Changing a minibinder against a bacterial anticodon-binding domain-containing protein

The target was an anticodon-binding domain-containing protein from bacteria, possibly a single domain of it, with this sequence: MEGETRVVLRFKPSLAPIKAAVLPLVKKDGMPDIAHRIYDELRGRFTMFYDDGGSIGRRYRRQDEAGTPFAITVDGQTTQDGTVTVRHRDTLAQDRVDAGALAAYLTERLEG

The starting minibinder had this sequence: SNEDINLLIEAMRRAGYSEKEIDELLKKAGSATDLMKAVAKSKGKTEKQAEFVDLAKFFAENLSKFDPQTIHAFFKNLVKAFQ

Predicted complex (target, then binder):
Amino acid sequence: MEGETRVVLRFKPSLAPIKAAVLPLVKKDGMPDIAHRIYDELRGRFTMFYDDGGSIGRRYRRQDEAGTPFAITVDGQTTQDGTVTVRHRDTLAQDRVDAGALAAYLTERLEG
Amino acid sequence: SNEDINLLIEAMRRAGYSEKEIDELLKKAGSATDLMKAVAKSKGKTEKQAEFVDLAKFFAENLSKFDPQTIHAFFKNLVKAFQ
């Protein structure tokens, strides 16, 4: 509520213990299957975290508390066009990114 | 594994834990996972220690979501995070 202190560990992205989380928005409509596929594809290159527990807002807070710089959300639009959202820890901005471009997206932002 | 516990000890040193503090927590831990759980229940005396405790809580609370490869990578990244 008012005066709430948000716990955010602001590790430099290249140094964060977890580089990105993959979050199905809900456990329905094939979203978990897509999220698991993204997680499996990226975890060979980056330290990834899969989280389907609780509301999306709670999962964002959980990652902020761990210093995770990016949160990838698989939503209803993903099932239609293969795009996901990427939430940025520090700015709270969200980009919509093709799932096939995630490795390049992360590489560019974890190095820069 | 022995490598994981050694990484965690190194990360704790970088986070500002004394050898005495590490030894006390190790007496109650049979593994790197147990050490993280013990850290999660403690309070950090400094800002760096408090950050380390927050990461230990995250790890302990979400342990079922980690596999051995991810645990190892997480501990390696802890050492890097607390330079």

Every structure and outcome here came from computed predictions, and none from measurement.

In the first candidate, the binder's alanine 73 went to asparagine. That alanine, in helix 5, had rested against the target's Thr47. What followed for predicted binding was no net effect, so the starting design remained the parent, the design on which changes were made. Asn73 still lay against Thr47, and the binder's Gln69 gained a hydrogen bond to the target's Arg43. The position apparently had room for a small polar side chain.

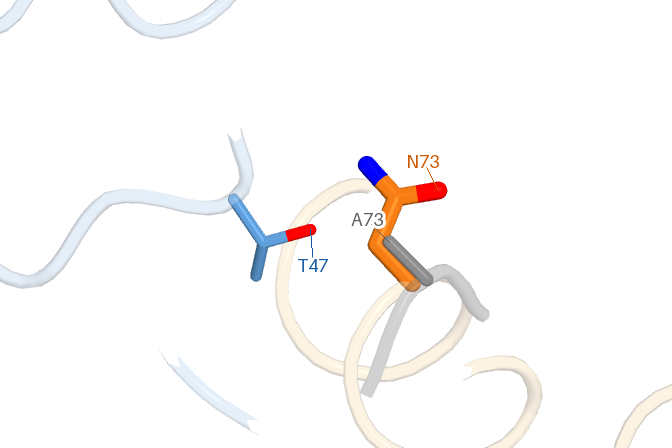
Alanine 73 to asparagine beside the target's Thr47, with the old side chain in gray, the new one in orange and the target in blue. Here and below, any dashes link polar atoms that lie close in one sampled model; only those that persist from model to model count as bonds in the text.

The next candidate took leucine 55 to tyrosine and lysine 80 to leucine. Leu55, in helix 4, had nestled among the target's Leu9, Phe11, Pro17 and Ala66, while Lys80, in helix 5, only grazed its Leu15. When these changes were introduced, predicted binding weakened sharply. The binder could no longer be placed reliably on the target. A bulky, hydroxyl-bearing ring may have fitted that nonpolar patch poorly, though it was not tried alone.

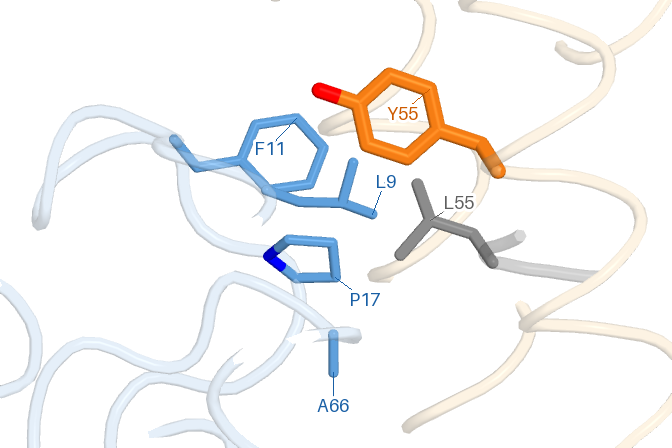
Leucine 55 to tyrosine, with the target's Leu9, Phe11, Pro17 and Ala66.

Lysine 80 to leucine was then paired with aspartate 54 to threonine. Asp54, in helix 4, had only brushed the target's Val7, Leu9 and Glu65. Basically, the pair pushed predicted binding upward, and this candidate became the parent. Thr54 settled against the target's Leu9 and Glu65, and the binder's Ala81 reached the target's Pro17, while Leu80 still hardly met Leu15. Removing a negative charge beside a glutamate plausibly helped, but the credit belonged to the pair.

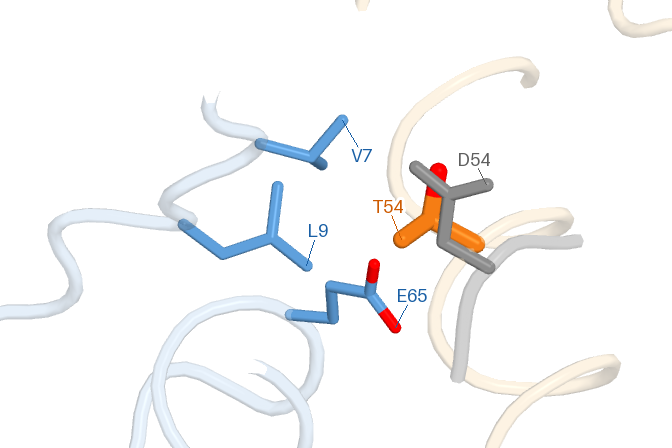
Aspartate 54 to threonine, with the target's Val7, Leu9 and Glu65.

Next came aspartate 67 to alanine and glutamine 83 to methionine. Asp67, in the loop between helices 4 and 5, had formed a salt bridge with the target's Arg43, and Gln83, at the binder's tail, skimmed the target's Leu15. These changes made for a worse binder in the prediction. Ala67 scarcely reached the target's Tyr39 and Arg43, and Met83 found no lasting partner. The binder's Thr70 also lost its hydrogen bond to Arg43, and its Ala73 left the target's Thr47. The missing salt bridge seemed the likeliest cause.

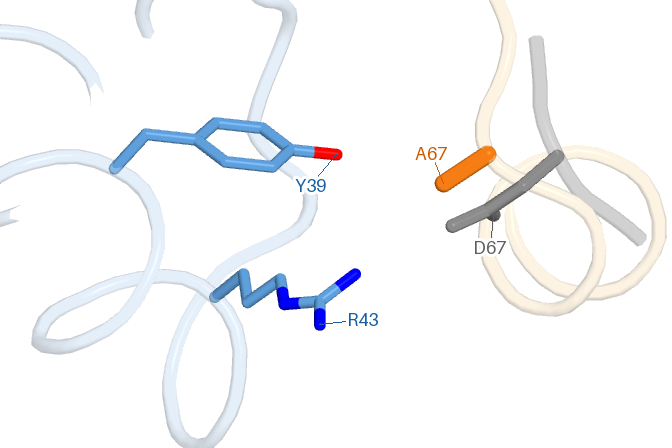
Aspartate 67 to alanine, with the target's Tyr39 and Arg43.

The binder was then changed in helix 4, by glutamate 51 to phenylalanine and phenylalanine 58 to isoleucine. Glu51 had leaned on the target's Leu9, and Phe58 on its Ile18, Phe49, Arg62 and Ala66. What followed for computed binding was severe impairment, with no dependable arrangement of the complex. Isoleucine perhaps could not fill the space left by a broad ring, although the new ring at 51 could also have interfered.

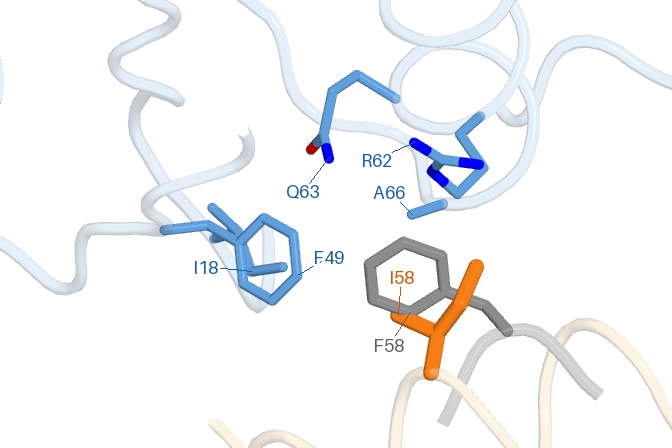
Phenylalanine 58 to isoleucine, with the target's Ile18, Phe49, Arg62, Gln63 and Ala66.

In helix 5, another candidate took asparagine 77 to leucine and alanine 81 to leucine. Asn77 had lain against the target's Pro17, hydrogen bonding to its backbone and to Thr47, while Ala81 touched the target's Phe11 and Pro17. With both leucines introduced, binding was predicted to weaken greatly. The binder sat differently, with Leu77 on the target's Leu9, Glu65 and Ala66, and Leu81 on its Ile18, Phe49, Arg62 and Ala66. Helix 4 had covered that surface before, which suggested that a greasier helix 5, stripped of its polar anchor, had displaced it.

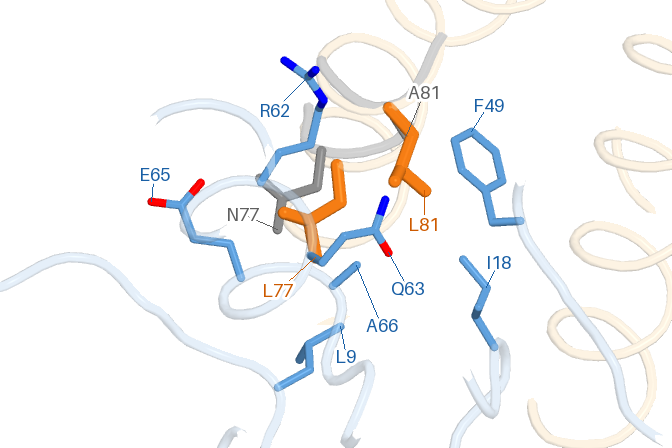
Asparagine 77 to leucine and alanine 81 to leucine, binders superimposed, with the target's Leu9, Ile18, Phe49, Arg62, Gln63, Glu65 and Ala66.

Over in helix 3, threonine 33 went to aspartate. The threonine had made no regular contact with the target. Basically, this pushed predicted binding nowhere, and the parent was kept. Asp33 also stayed clear of the target, while the binder's Thr70 switched its hydrogen bond from the target's Arg43 to Tyr39, apparently an even trade.

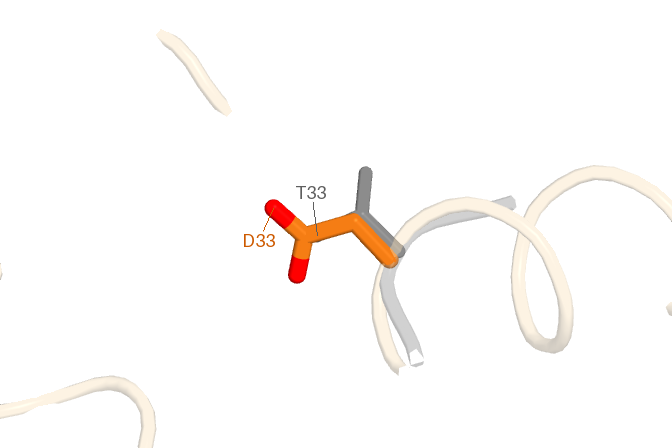
Threonine 33 to aspartate, with no target residue near enough to draw.

Threonine 33 to aspartate was then combined with aspartate 23 to asparagine, in helix 2. Neither old residue had kept in touch with the target. Together they made for a better predicted binder, and both were carried into the new parent. Neither new side chain engaged the target, and the binder's Thr70 lost its hydrogen bond to the target's Arg43, so the contacts did not explain the gain. Since Asp33 alone had been neutral, the comparison pointed to Asn23, by itself or in concert with it.

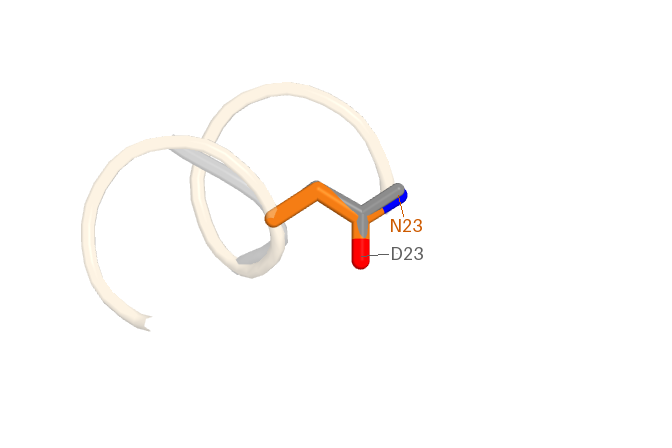
Aspartate 23 to asparagine, with no target residue close enough to show.

The binder was next changed by glutamate in place of aspartate 34, a helix 3 residue with no persistent target contact. What followed for modelled binding was essentially nothing, and the change was dropped. Glu34 likewise stayed off the interface, where a longer side chain of the same charge presumably mattered little.

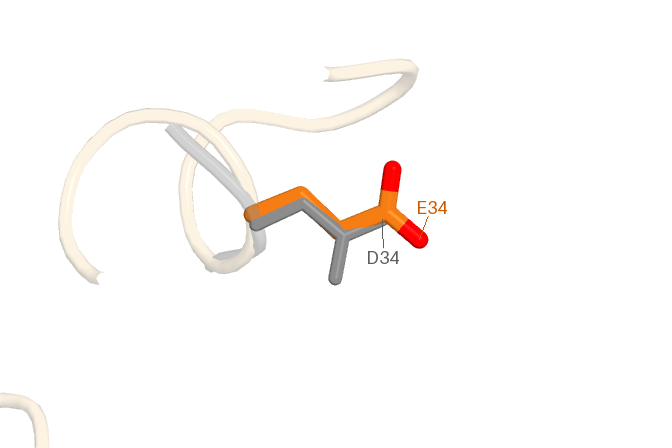
Aspartate 34 to glutamate, with no target residue within drawing range.

Then came threonine 70 to tryptophan, in helix 5. In this parent, Thr70 was hydrogen bonded to the target's Tyr39. Once tryptophan was introduced, predicted binding became far weaker. Trp70 lay against the target's Arg43 and Thr47 and hydrogen bonded to the Arg43 backbone. But the binder's Lys65, Gln69 and Ala73 lost their respective contacts with the target's Asp51, Arg43 and Thr47. The large ring seemed to have won its contacts at its neighbors' expense.

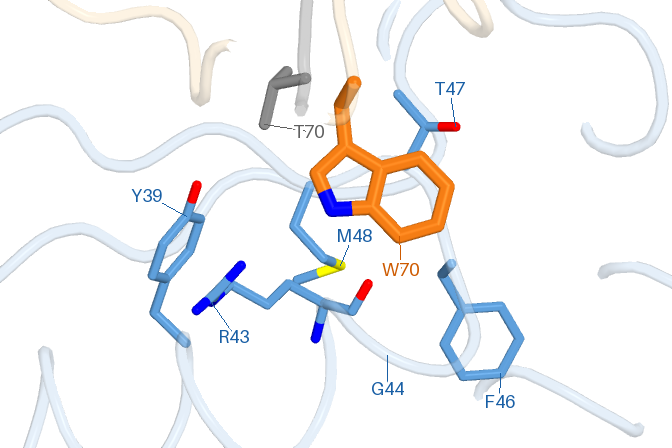
Threonine 70 to tryptophan, with target residues including Tyr39, Arg43 and Thr47.

Another candidate took leucine 55 to alanine and phenylalanine 66 to isoleucine. Leu55 had occupied the nonpolar patch around the target's Phe11 and Ala66, and Phe66, in the binder's loop, had met the target's Phe49. Basically, the pair pushed computed binding steeply downward, and no trustworthy placement emerged. Both changes removed hydrophobic surface, so either could have left too little to hold the binder in position.

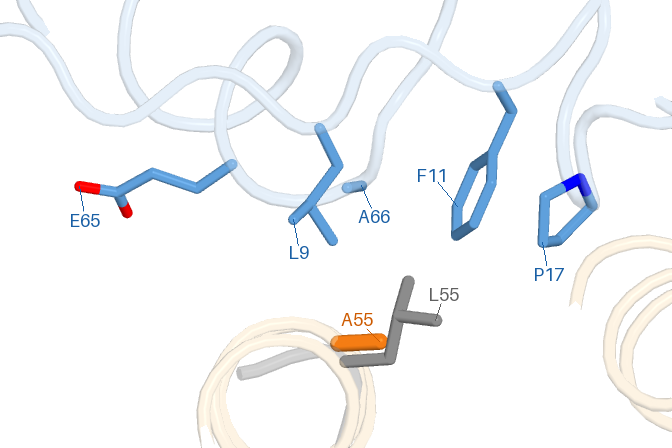
Leucine 55 to alanine, with the target's Leu9, Phe11, Pro17, Glu65 and Ala66.

Back in helix 5, phenylalanine 74 went to aspartate and phenylalanine 82 to asparagine. Phe74 had covered the target's Pro17 and Ile18, and Phe82 its Phe11. Against this target, the changes made for a far worse binder by prediction, one whose position was uncertain. Burying charged or polar groups on a nonpolar surface costs them their water and offers little in return, which probably accounted for the loss.

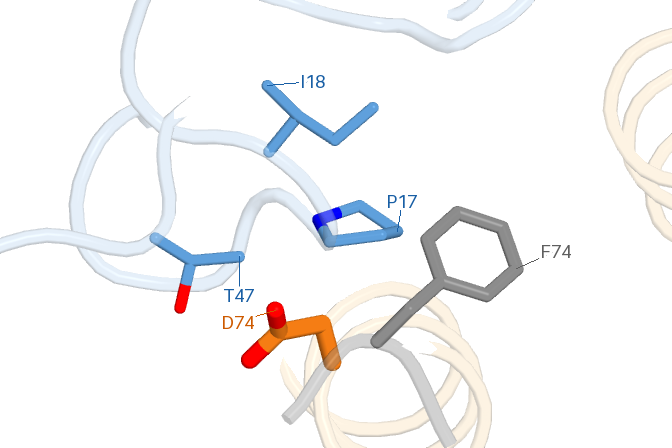
Phenylalanine 74 to aspartate, overlaid on the parent, with the target's Pro17, Ile18 and Thr47.

The binder was then changed by phenylalanine 66 to leucine and alanine 73 to leucine. The old residues had touched the target's Phe49 and Thr47, respectively. What followed for predicted binding was heavy impairment. Both leucines kept those partners, and the binder's Thr70 regained its hydrogen bond to the target's Arg43. However, the binder's Gln69 lost its own bond to that arginine, and its Lys65 left the target's Asp51. Losing the ring at 66, or adding bulk at 73, may have shifted the loop.

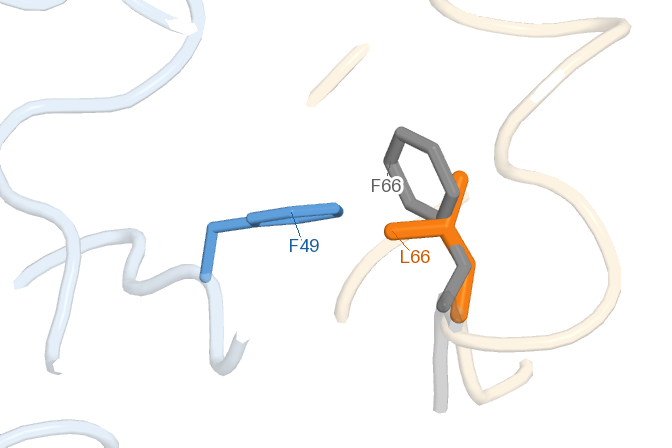
Phenylalanine 66 to leucine, with the target's Phe49.

Next was glutamate 51 to tyrosine, at the helix 4 position that rested on the target's Leu9. When tyrosine was introduced, modelled binding weakened by a wide margin. Tyr51 touched the target's Leu9 and Phe11, but the binder's Phe82 came away from Phe11. Its Thr54 and Ala81 also parted from the target's Glu65 and Pro17, respectively. The ring probably competed for a surface that helix 5 was already using.

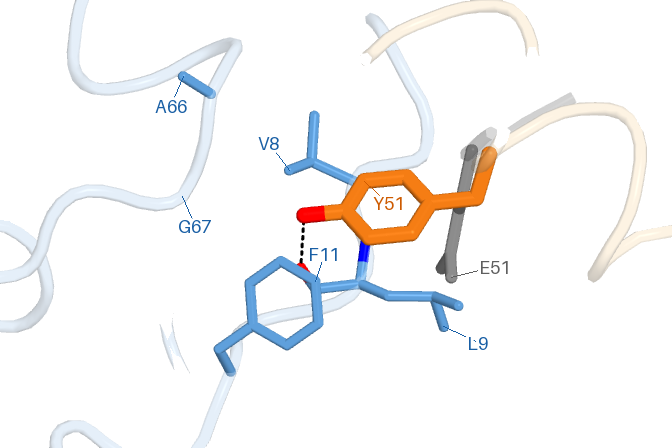
Glutamate 51 to tyrosine, with target residues including Leu9, Phe11 and Ala66.

The following candidate took asparagine 77 to tryptophan and leucine 78 to phenylalanine. Both old residues had pressed against the target's Pro17, with Asn77 also hydrogen bonding to that proline's backbone and to the target's Thr47. Basically, these changes drove predicted binding far downward, leaving no convincing bound arrangement. Larger rings likely crowded the proline, and tryptophan could hardly reproduce the hydrogen bonds of an amide.

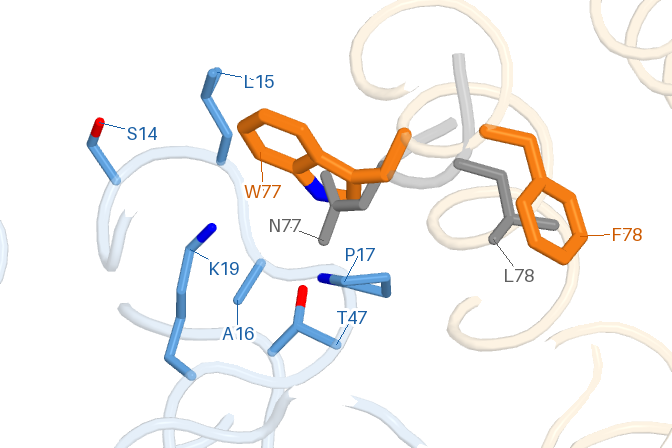
Asparagine 77 to tryptophan and leucine 78 to phenylalanine, with target residues including Leu15, Pro17 and Thr47.

Then aspartate 67 went to glutamine, along with phenylalanine 82 to tryptophan. Here Asp67 had a hydrogen bond to the target's Tyr39 as well as the salt bridge to its Arg43, and Phe82 sat on the target's Phe11. The pair made for a much worse computed binder. Trp82 stayed on Phe11, but Gln67 only skimmed Tyr39 and Arg43. The binder's Leu55, Gln69 and Ala73 lost hold of the target's Pro17, Arg43 and Thr47, respectively. As with alanine at 67, the missing charge was a plausible cause, though the larger ring may have contributed.

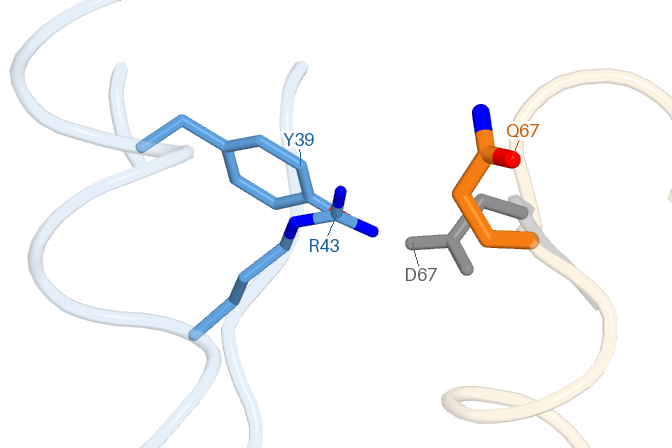
Aspartate 67 to glutamine, with the target's Tyr39 and Arg43.

The binder was next changed by a swap, leucine 55 to phenylalanine and phenylalanine 58 to leucine. Leu55 had faced the target's Leu9, Phe11, Pro17 and Ala66, and Phe58 its Ile18, Phe49, Arg62 and Ala66. What followed for expected binding was a large impairment, with no reliable placement. The binder's composition was unchanged, so the shape at each position appeared to matter beyond simple hydrophobicity.

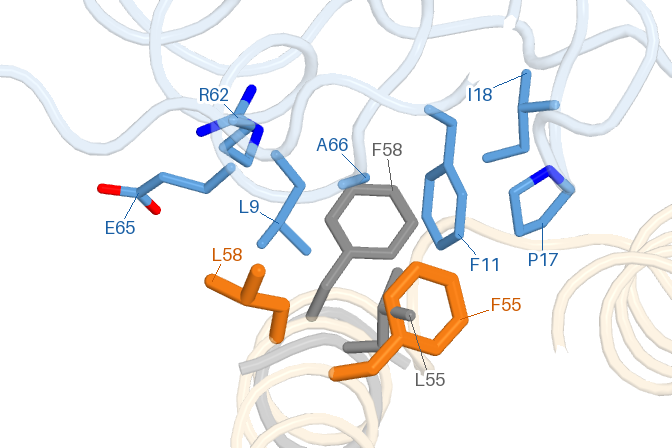
Leucine 55 to phenylalanine and phenylalanine 58 to leucine, with target residues including Phe11, Pro17, Ile18 and Ala66.

Another candidate took valine 79 to proline, toward the end of helix 5. The valine had no consistent contact with the target. When proline was introduced, predicted binding improved, and this became the parent. Pro79 did not engage the target either, but the binder's Leu80 and Gln83 now settled onto the target's Leu15, while its Leu55 gave up the target's Leu9 and Pro17. Proline tends to disrupt helices, and so near the end of the chain it may have tipped the tail toward the target.

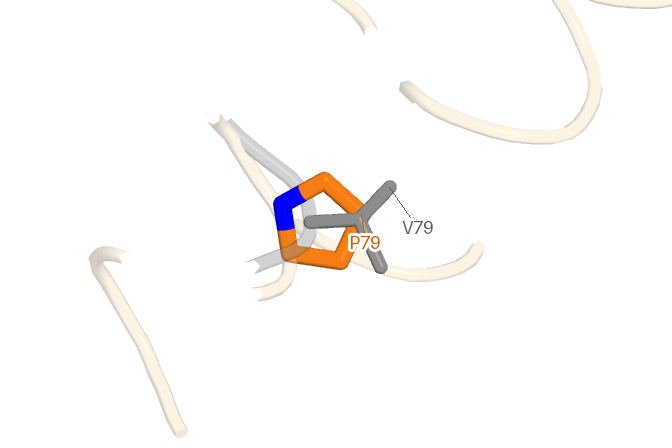
Valine 79 to proline, with no target residue near enough to draw.

Then came phenylalanine 66 to aspartate and alanine 81 to tryptophan. Phe66 had lain on the target's Phe49, and Ala81 against its Phe11 and Pro17. Basically, the pair pushed predicted binding a long way downward, and the binder found no well-defined position. A charge facing an aromatic ring, or a very large side chain where a methyl group had fitted, could each have been responsible.

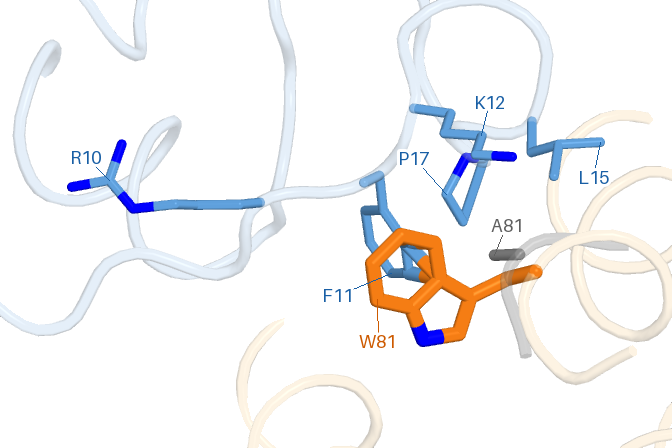
Alanine 81 to tryptophan, with target residues including Phe11, Leu15 and Pro17.

The best design overall therefore carried aspartate 23 to asparagine, threonine 33 to aspartate, aspartate 54 to threonine, valine 79 to proline and lysine 80 to leucine. Its interface was modelled with confidence, and it was predicted to bind far better than the start. Its sequence was: SNEDINLLIEAMRRAGYSEKEINELLKKAGSADDLMKAVAKSKGKTEKQAEFVTLAKFFAENLSKFDPQTIHAFFKNLPLAFQ

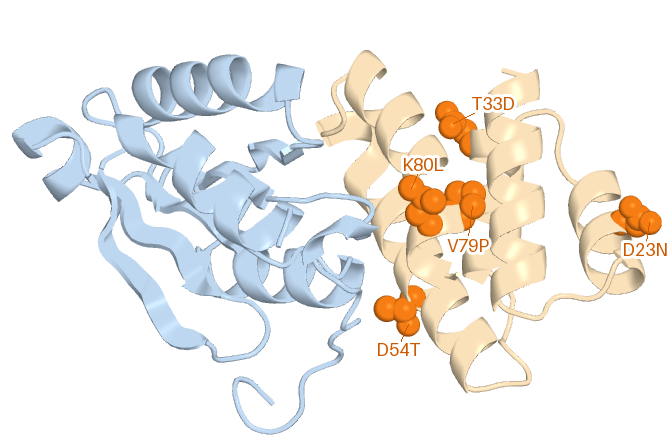
The whole final complex, with the target in pale blue, the binder in pale orange and the side chains that differ from the start as orange spheres.

So what did this target want from a binder? The predictions favored a closely fitted nonpolar face on helices 4 and 5. That meant leucine at 55 against the target's Phe11 and Ala66, and phenylalanines at 58 and 66 around its Phe49. It also meant the binder's Phe74, Leu78, small Ala81 and Phe82 across the surface formed by the target's Phe11, Pro17 and Ile18. For polar anchors, they favored aspartate at 67 facing the target's Arg43, and asparagine at 77 reaching its Thr47 and the backbone of its Pro17. Most of these preferences rested on paired changes, so they were firmer as a set than one by one.

Around that face, the predictions favored uncharged threonine at 54, beside the target's Glu65, together with leucine at 80. Away from direct contact, they favored proline at 79, and asparagine at 23 together with aspartate at 33. What they argued against was tyrosine at 51, tryptophan at 70, and combinations that removed the polar anchors, put charge into the nonpolar face or resized its side chains, even when the new residue made contacts of its own.